# Tuning a helical minibinder against a UPF0033 domain

The starting design is a 92-residue minibinder that rests its first, third and fifth helices against a mostly helical face of its target, a UPF0033 domain-containing protein.

Target sequence: MSDFKVAPDGLEVAAVLDAKGLSCPMPLLRTKKEIGKLKSGEILQVDGTDPGSRNDIPGWCERAGHEYLGEKEESGYISFFIKKG

Starting binder: SLYNMSLEESLEFVKKNKKKIKKALKKFKKKYKKKKKKKKELKAIEKLENGGHSIEAAEEFYDQIDVEELYREHPETAMMFRAYVMSIIARA

Predicted structure:
Amino acid sequence: MSDFKVAPDGLEVAAVLDAKGLSCPMPLLRTKKEIGKLKSGEILQVDGTDPGSRNDIPGWCERAGHEYLGEKEESGYISFFIKKG
Amino acid sequence: SLYNMSLEESLEFVKKNKKKIKKALKKFKKKYKKKKKKKKELKAIEKLENGGHSIEAAEEFYDQIDVEELYREHPETAMMFRAYVMSIIARA
């Protein structure tokens, strides 16, 4: 069974953060910064290539009170979806 | 060294190693000065050293320094800086 939550199709995102090529801790740092600009209930898409983000982003969402909606594997990167709490 | 410490592990590490992390930043700054790196790279290190728990200082630090060189040449230092920055991210 996969350890990684898969995001639903058809999500309406308010913003997309391009974090491809960034290494830990930069994807999470940028995620915190960008989601702070959103309103409660809005969804941030984060595109990244750092494998550590697959654990860091869900873990931080839990602590920060955001809803982690899951990820989608793309060609050469992963999209992460977060609903601002 | 554990560059992939979890958020909770990073917080615990920082609590136990505050002085060690501060010394590592001072030592890294000193080595950076000897290499005659650009002024704004040095300023970014100083902001992280002196700025407390600022997300902006942490972002500028990783934007300005040679991150690949840090991880390659100073892996234990890189682990400590990552843990410190993870602790900043975890604060409101």

In the middle, binder Tyr62, Val85, Met86 and Ile89 cover a hydrophobic patch made of target Pro25, Met26, Leu28 and Leu29. On one side, binder Glu59 and Asp63 face a basic rim formed by target Arg30 and Lys33. On the other, binder Leu7 and Glu8 meet target Trp60 and Arg63.

All structures and binding changes here are computed, not measured. Each step modifies the incumbent, meaning the best design so far.

## The hydrophobic patch

Step 1 is L7W/M86V/I89Y, and what it does, basically, is sharply reduce predicted binding. Binder Leu7 and Ile89 both lie against target Trp60 in the starting design, while binder Met86 covers target Pro25 and Leu28. The variant cannot be placed reliably, so crowding by the new rings is only a guess. The starting design stays.

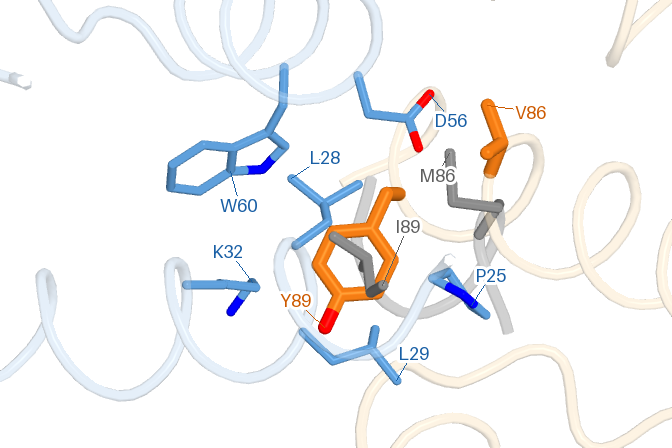
Binder I89Y and M86V, with old side chains gray and new ones orange, beside target Pro25, Leu28, Leu29 and Trp60 in blue. Here and below, any dashes link polar atoms that lie close in one sampled model; the text follows the consensus of the predictions, so the two can differ.

As a result of N4H/Y62W/R91F in step 2, predicted affinity increases, and this variant becomes the incumbent. Binder Trp62 covers target Pro25 and Met26 as the tyrosine did, and its larger ring plausibly buries them better. Binder His4 now grazes target Gly52, and binder Phe91 remains peripheral. Elsewhere, binder Leu11 takes over from Leu7 against target Arg63, and target Cys24 trades a hydrogen bond with binder Tyr71 for contact with binder Met86. No single substitution can take the credit.

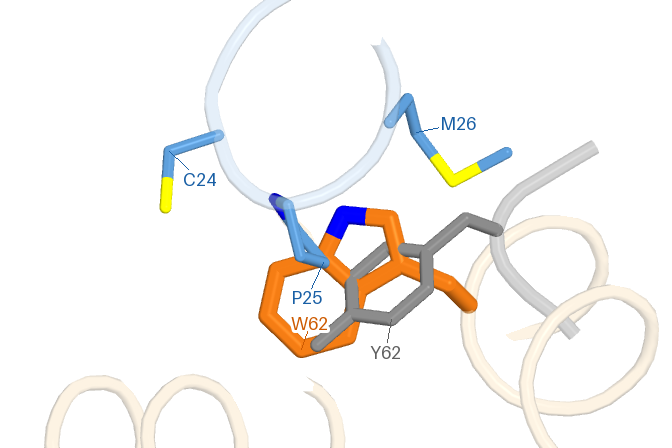
Binder Y62W beside target Cys24, Pro25 and Met26.

## The basic rim and its neighbours

Step 3 puts I55Y/E59K/F91Y in the binder, and the computed binding verdict is much worse. In the incumbent, Glu59 forms salt bridges with target Arg30 and Lys33, with binder Ile55 alongside on target Leu29. No dependable arrangement emerges for the variant, but a lysine facing that positive rim would probably be repelled.

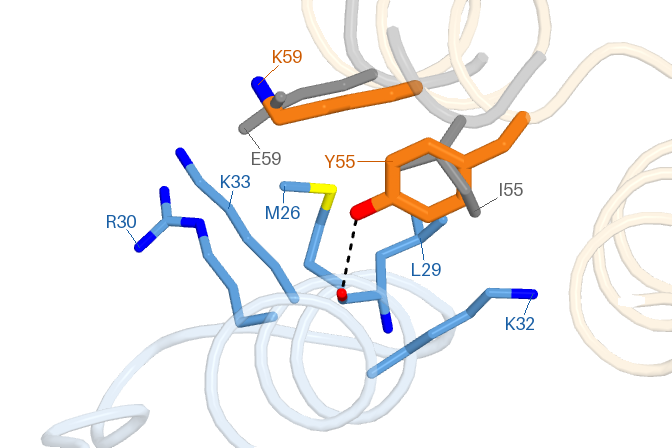
Binder I55Y and E59K beside target Leu29, Arg30, Lys32 and Lys33.

For L7Y/E59F/A92P, step 4, modelled binding to the target is far lower. The new geometry is uncertain, though phenylalanine cannot replace the salt bridges of binder Glu59. The other substitutions may disturb the backbone hydrogen bonds from binder Leu7 to target Asp56 and from binder Ala92 to target Lys32.

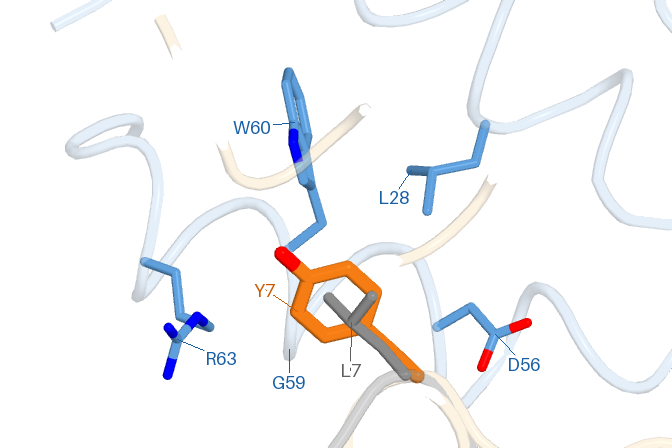
Binder L7Y beside target Asp56, Trp60 and Arg63.

In step 5, predicted binding strength for the H4N/I55L/D63E variant seems level with the incumbent's. Binder Leu55 meets target Leu29, Lys32 and Lys33 just as isoleucine does. The longer binder Glu63 turns a glancing approach into a salt bridge with target Arg30 and contact with Met26, while binder Asn4 loses the light touch on target Gly52. With no net gain, none is kept.

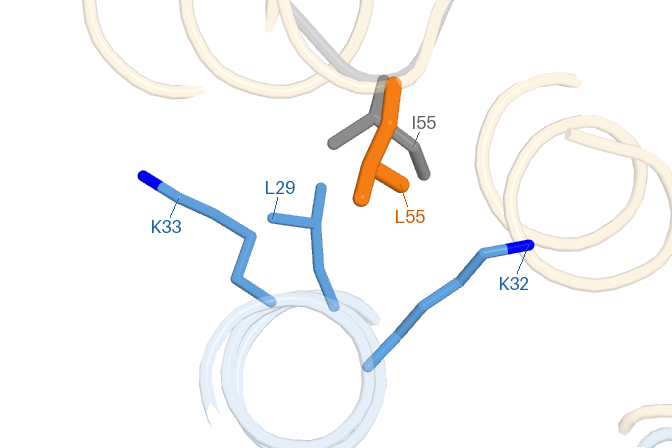
Binder I55L beside target Leu29, Lys32 and Lys33.

Following E59M/V85L/F91D in step 6, the complex shows severely impaired binding in the prediction. Binder Met59 still reaches target Leu29, Arg30 and Lys33, but has no charge to pair with the basic residues. Binder Leu85 stays on target Pro25, and binder Asp91 makes no lasting contact. The lost salt bridges are the likeliest cause, suggesting that filling this space is not enough.

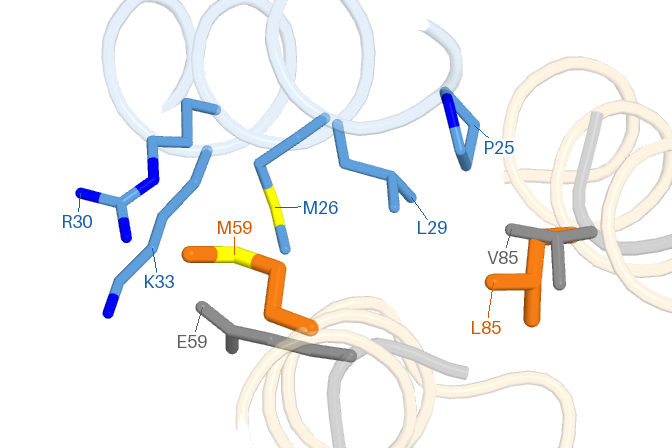
Binder E59M and V85L beside target Pro25, Leu29, Arg30 and Lys33.

## Around target Leu29 and Lys32

What E59R/R82F/I89V does in step 7 is cut expected binding heavily. The incumbent has Arg82 against target Cys24 and Ile89 against target Leu28 and Leu29. The variant's placement is unresolved, but valine offers those leucines less surface, and binder Arg59 would bring a positive charge to an already positive rim.

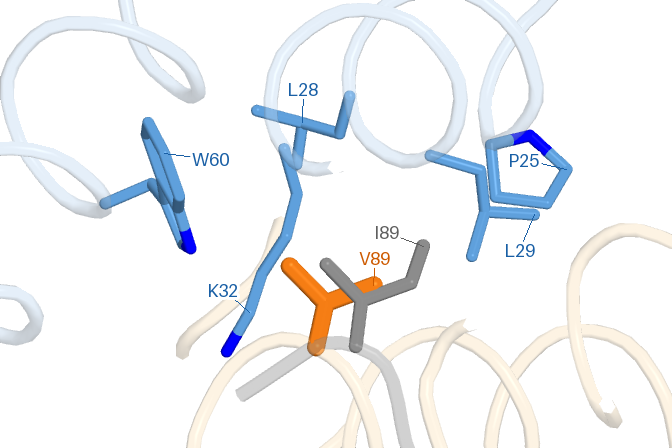
Binder I89V beside target Leu28, Leu29 and Lys32.

As a result of H4N/E8K/I89L in step 8, computed affinity drops steeply. Binder Lys8 loses the glutamate's salt bridge to target Arg63 and, like binder Asn4, finds no stable partner. Binder Leu89 still covers target Leu28 and Leu29, but the backbone hydrogen bond shifts from target Lys32 to Trp60. Either the charge reversal or the altered branching could be responsible.

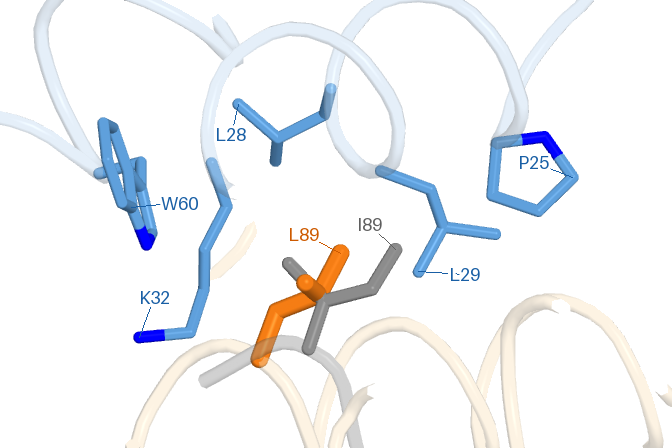
Binder I89L beside target Leu28, Leu29, Lys32 and Trp60.

Step 9 is S6H/I55E/W62L, and the predicted verdict on binding is far worse. Binder His6 picks up target Asn55, but binder Glu55 sets a charge beside hydrophobic target Leu29, and binder Leu62 offers target Pro25 and Met26 less surface than tryptophan. Binder Glu59 also loses its salt bridge to target Arg30, so the disturbance seems to spread.

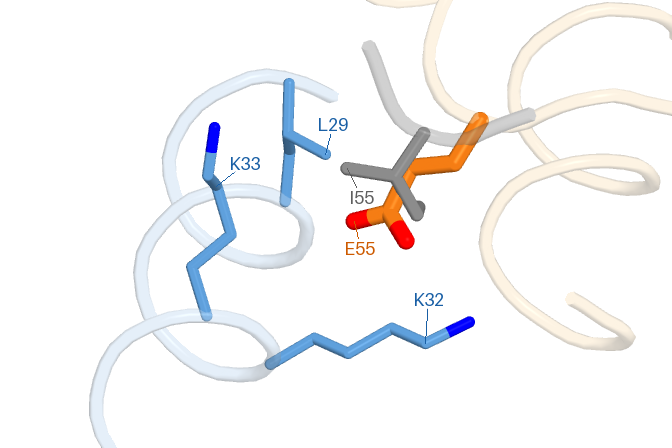
Binder I55E beside target Leu29, Lys32 and Lys33.

For A58G/I88R/A92M, step 10, predicted binding is much lower. In the incumbent, Ala58 skims target Leu29, while binder Ile88 and Ala92 sit by target Lys32. There is no trustworthy model of the new complex, but glycine may loosen the binder's third helix, and arginine may repel that lysine.

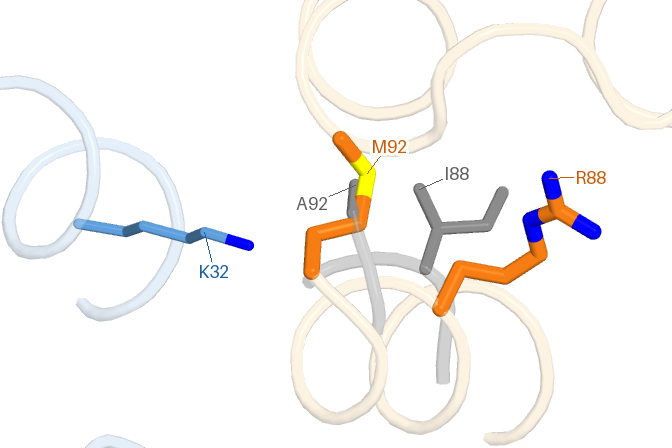
Binder A92M and I88R beside target Lys32.

## The flank at target Asp56 and Trp60

In step 11, modelled binding strength for H4N/L7R/E59L seems far below the incumbent's. Binder Leu7 normally rests on target Trp60, close to target Arg63, which looks an unwelcoming spot for another arginine. The salt bridges of binder Glu59 are removed too, and the variant finds no clear seat on the target.

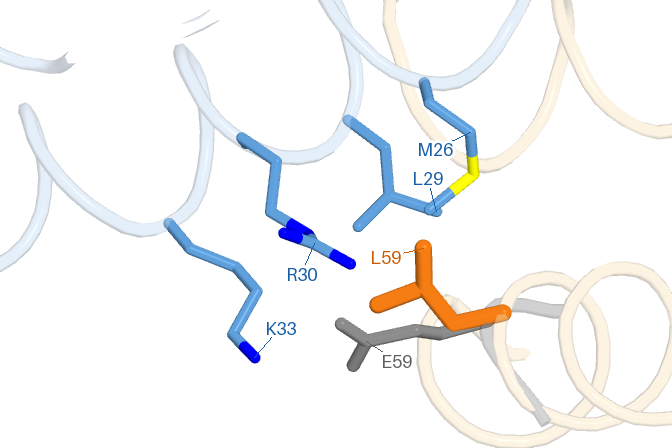
Binder E59L, laid onto the earlier design's pose, beside target Leu29, Arg30 and Lys33.

Following L7R/R82F/I88Y in step 12, the complex is predicted to show greatly impaired binding. Here binder Glu59 is retained, so that residue alone evidently cannot hold the interface. The contacts of binder Leu7 with target Trp60 and binder Arg82 with target Cys24 are both at risk, but the model is too uncertain to separate them.

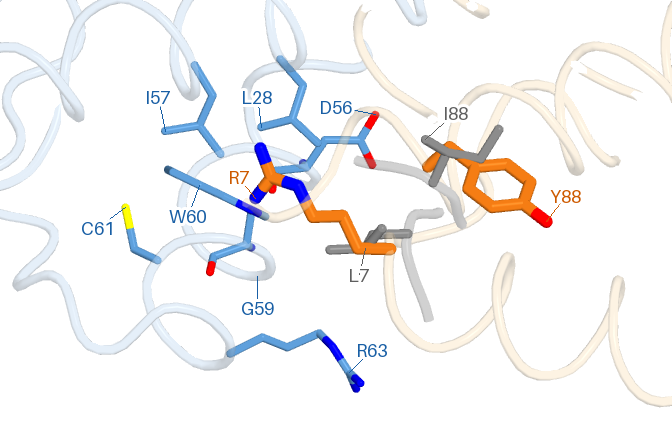
Binder L7R and I88Y, laid onto the earlier design's pose, with target Asp56, Trp60 and Arg63.

What L7P/L11F/A92L does in step 13, basically, is reduce predicted binding. Binder Pro7 touches target Asp56 but loses both the backbone hydrogen bond to it and the contact with target Trp60, consistent with proline's missing amide hydrogen and short reach. Binder Phe11 only brushes target Arg63, where leucine sat firmly, while binder Leu92 keeps the backbone bond to target Lys32.

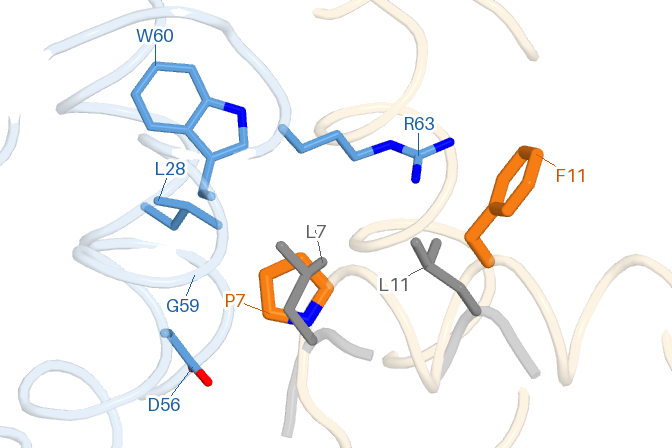
Binder L7P and L11F beside target Asp56, Trp60 and Arg63.

As a result of L7I/W62L/I88Y in step 14, expected affinity decreases sharply. Isoleucine changes the shape presented to target Trp60, binder Leu62 removes the broad ring over target Pro25 and Met26, and binder Tyr88 adds bulk near target Lys32. Without a reliable structure, these remain only possible causes.

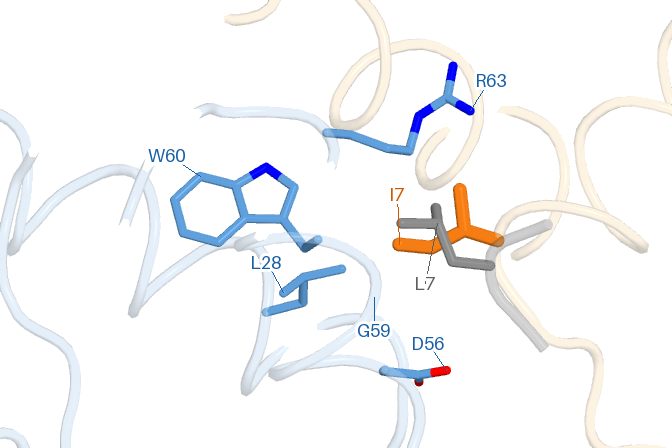
Binder L7I beside target Leu28, Asp56 and Trp60.

## The binder's middle helices and the interface edges

Step 15 brings E41Q/L48F/I55L, and the computed binding verdict is improved, making this the new incumbent. Binder positions 41 and 48, in the second helix, have no persistent target contact before or after. Binder Leu55 keeps target Leu29 and Lys32 but lets go of Lys33. The contacts do not explain the gain. Since I55L was also part of the neutral step 5, an indirect effect on the binder's fold is plausible.

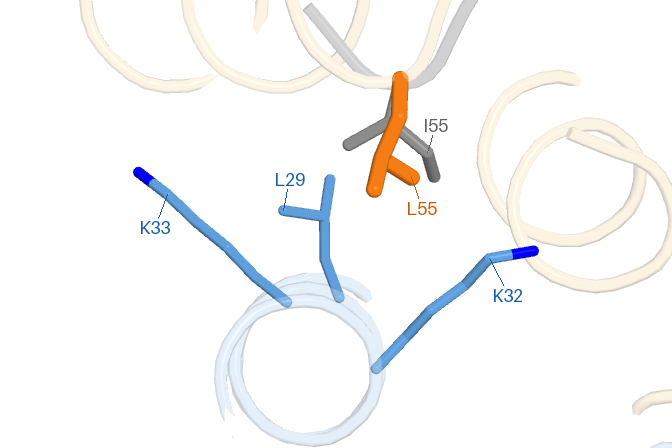
Binder I55L with target Leu29, Lys32 and Lys33.

For L11Q/A58F/E59Y, step 16, predicted binding is far lower than for the new incumbent. The variant's position is poorly defined. Tyrosine removes the charge facing target Arg30 and Lys33, phenylalanine may not fit where alanine skims target Leu29, and glutamine is a more polar partner for the aliphatic stem of target Arg63.

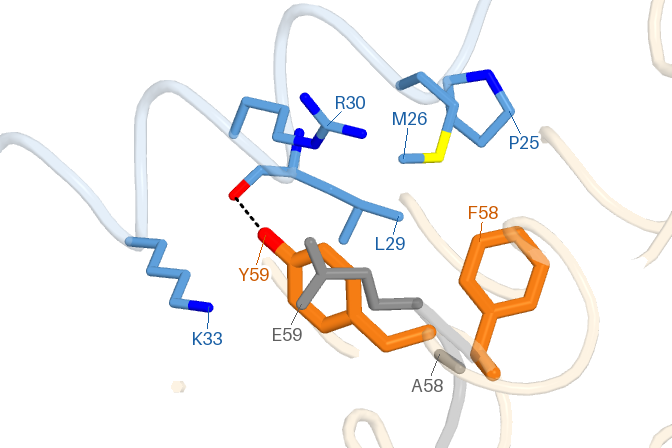
Binder E59Y and A58F beside target Leu29, Arg30 and Lys33.

In step 17, computed binding strength for E8W/A90W/A92E seems lower than the incumbent's. Binder Trp90 settles against target Arg63, which alanine hardly reached, but binder Trp8 gives up the salt bridge to that same residue. Binder Glu92 preserves the backbone bond to target Lys32. The added packing apparently fails to repay the lost charge pair.

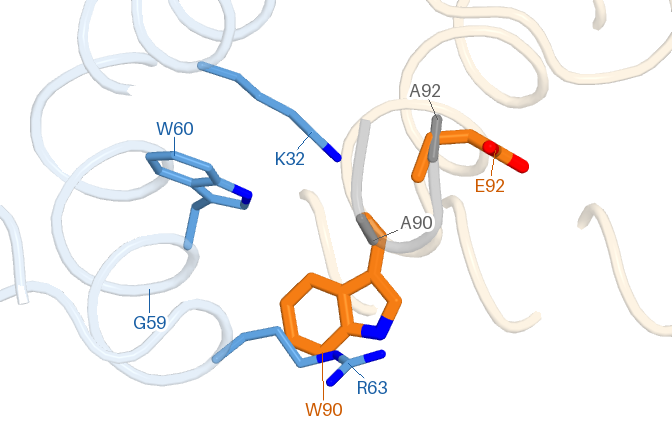
Binder A90W and A92E beside target Lys32, Trp60 and Arg63.

Following E59Y/D63I/A92K in step 18, the modelled complex shows strongly impaired binding. Binder Tyr59 lies on target Met26 and Leu29, and binder Ile63 just grazes target Met26, leaving target Arg30 and Lys33 without their acidic partners. Binder Lys92 also loses the backbone bond to target Lys32. As in step 6, nonpolar contact seems a poor replacement for salt bridges.

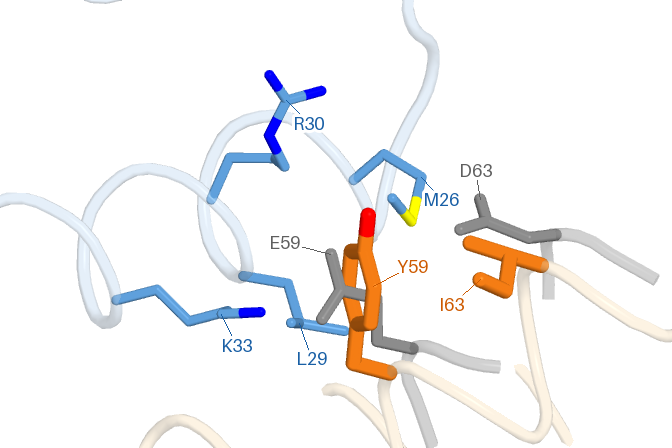
Binder E59Y and D63I beside target Met26, Leu29, Arg30 and Lys33.

## The interface as a whole

The best design by predicted binding carries N4H/Y62W/R91F from step 2 and E41Q/L48F/I55L from step 15.

Final binder: SLYHMSLEESLEFVKKNKKKIKKALKKFKKKYKKKKKKKKQLKAIEKFENGGHSLEAAEEFWDQIDVEELYREHPETAMMFRAYVMSIIAFA

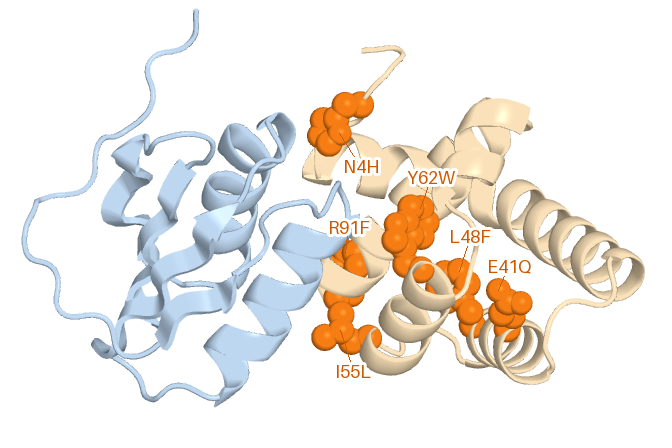
The whole final complex, with the target pale blue, the binder pale orange and side chains that differ from the start as orange spheres.

Every step changes several residues together, so preferences at single positions are inferences. The predictions favor a hydrophobic centre on the binder: Trp62 over target Pro25 and Met26, Val85 and Met86 around target Pro25, Ile89 on target Leu28 and Leu29, and leucine or isoleucine at position 55 beside target Leu29. They also favor binder Leu7 against target Trp60, since every variant replacing it fares worse.

Around that centre, they favor acids facing the target's basic residues. Binder Glu59, paired with target Arg30 and Lys33, has the most support, as every variant lacking it suffers a large predicted loss. Binder Glu8 pairs with target Arg63, and either aspartate or glutamate at binder position 63 can reach target Arg30. The things to avoid are neutralizing or reversing those acids, shrinking binder Trp62, putting a charge at binder positions 7 or 55, and assuming that a similar hydrophobic residue will do for binder Leu7 or Ile89.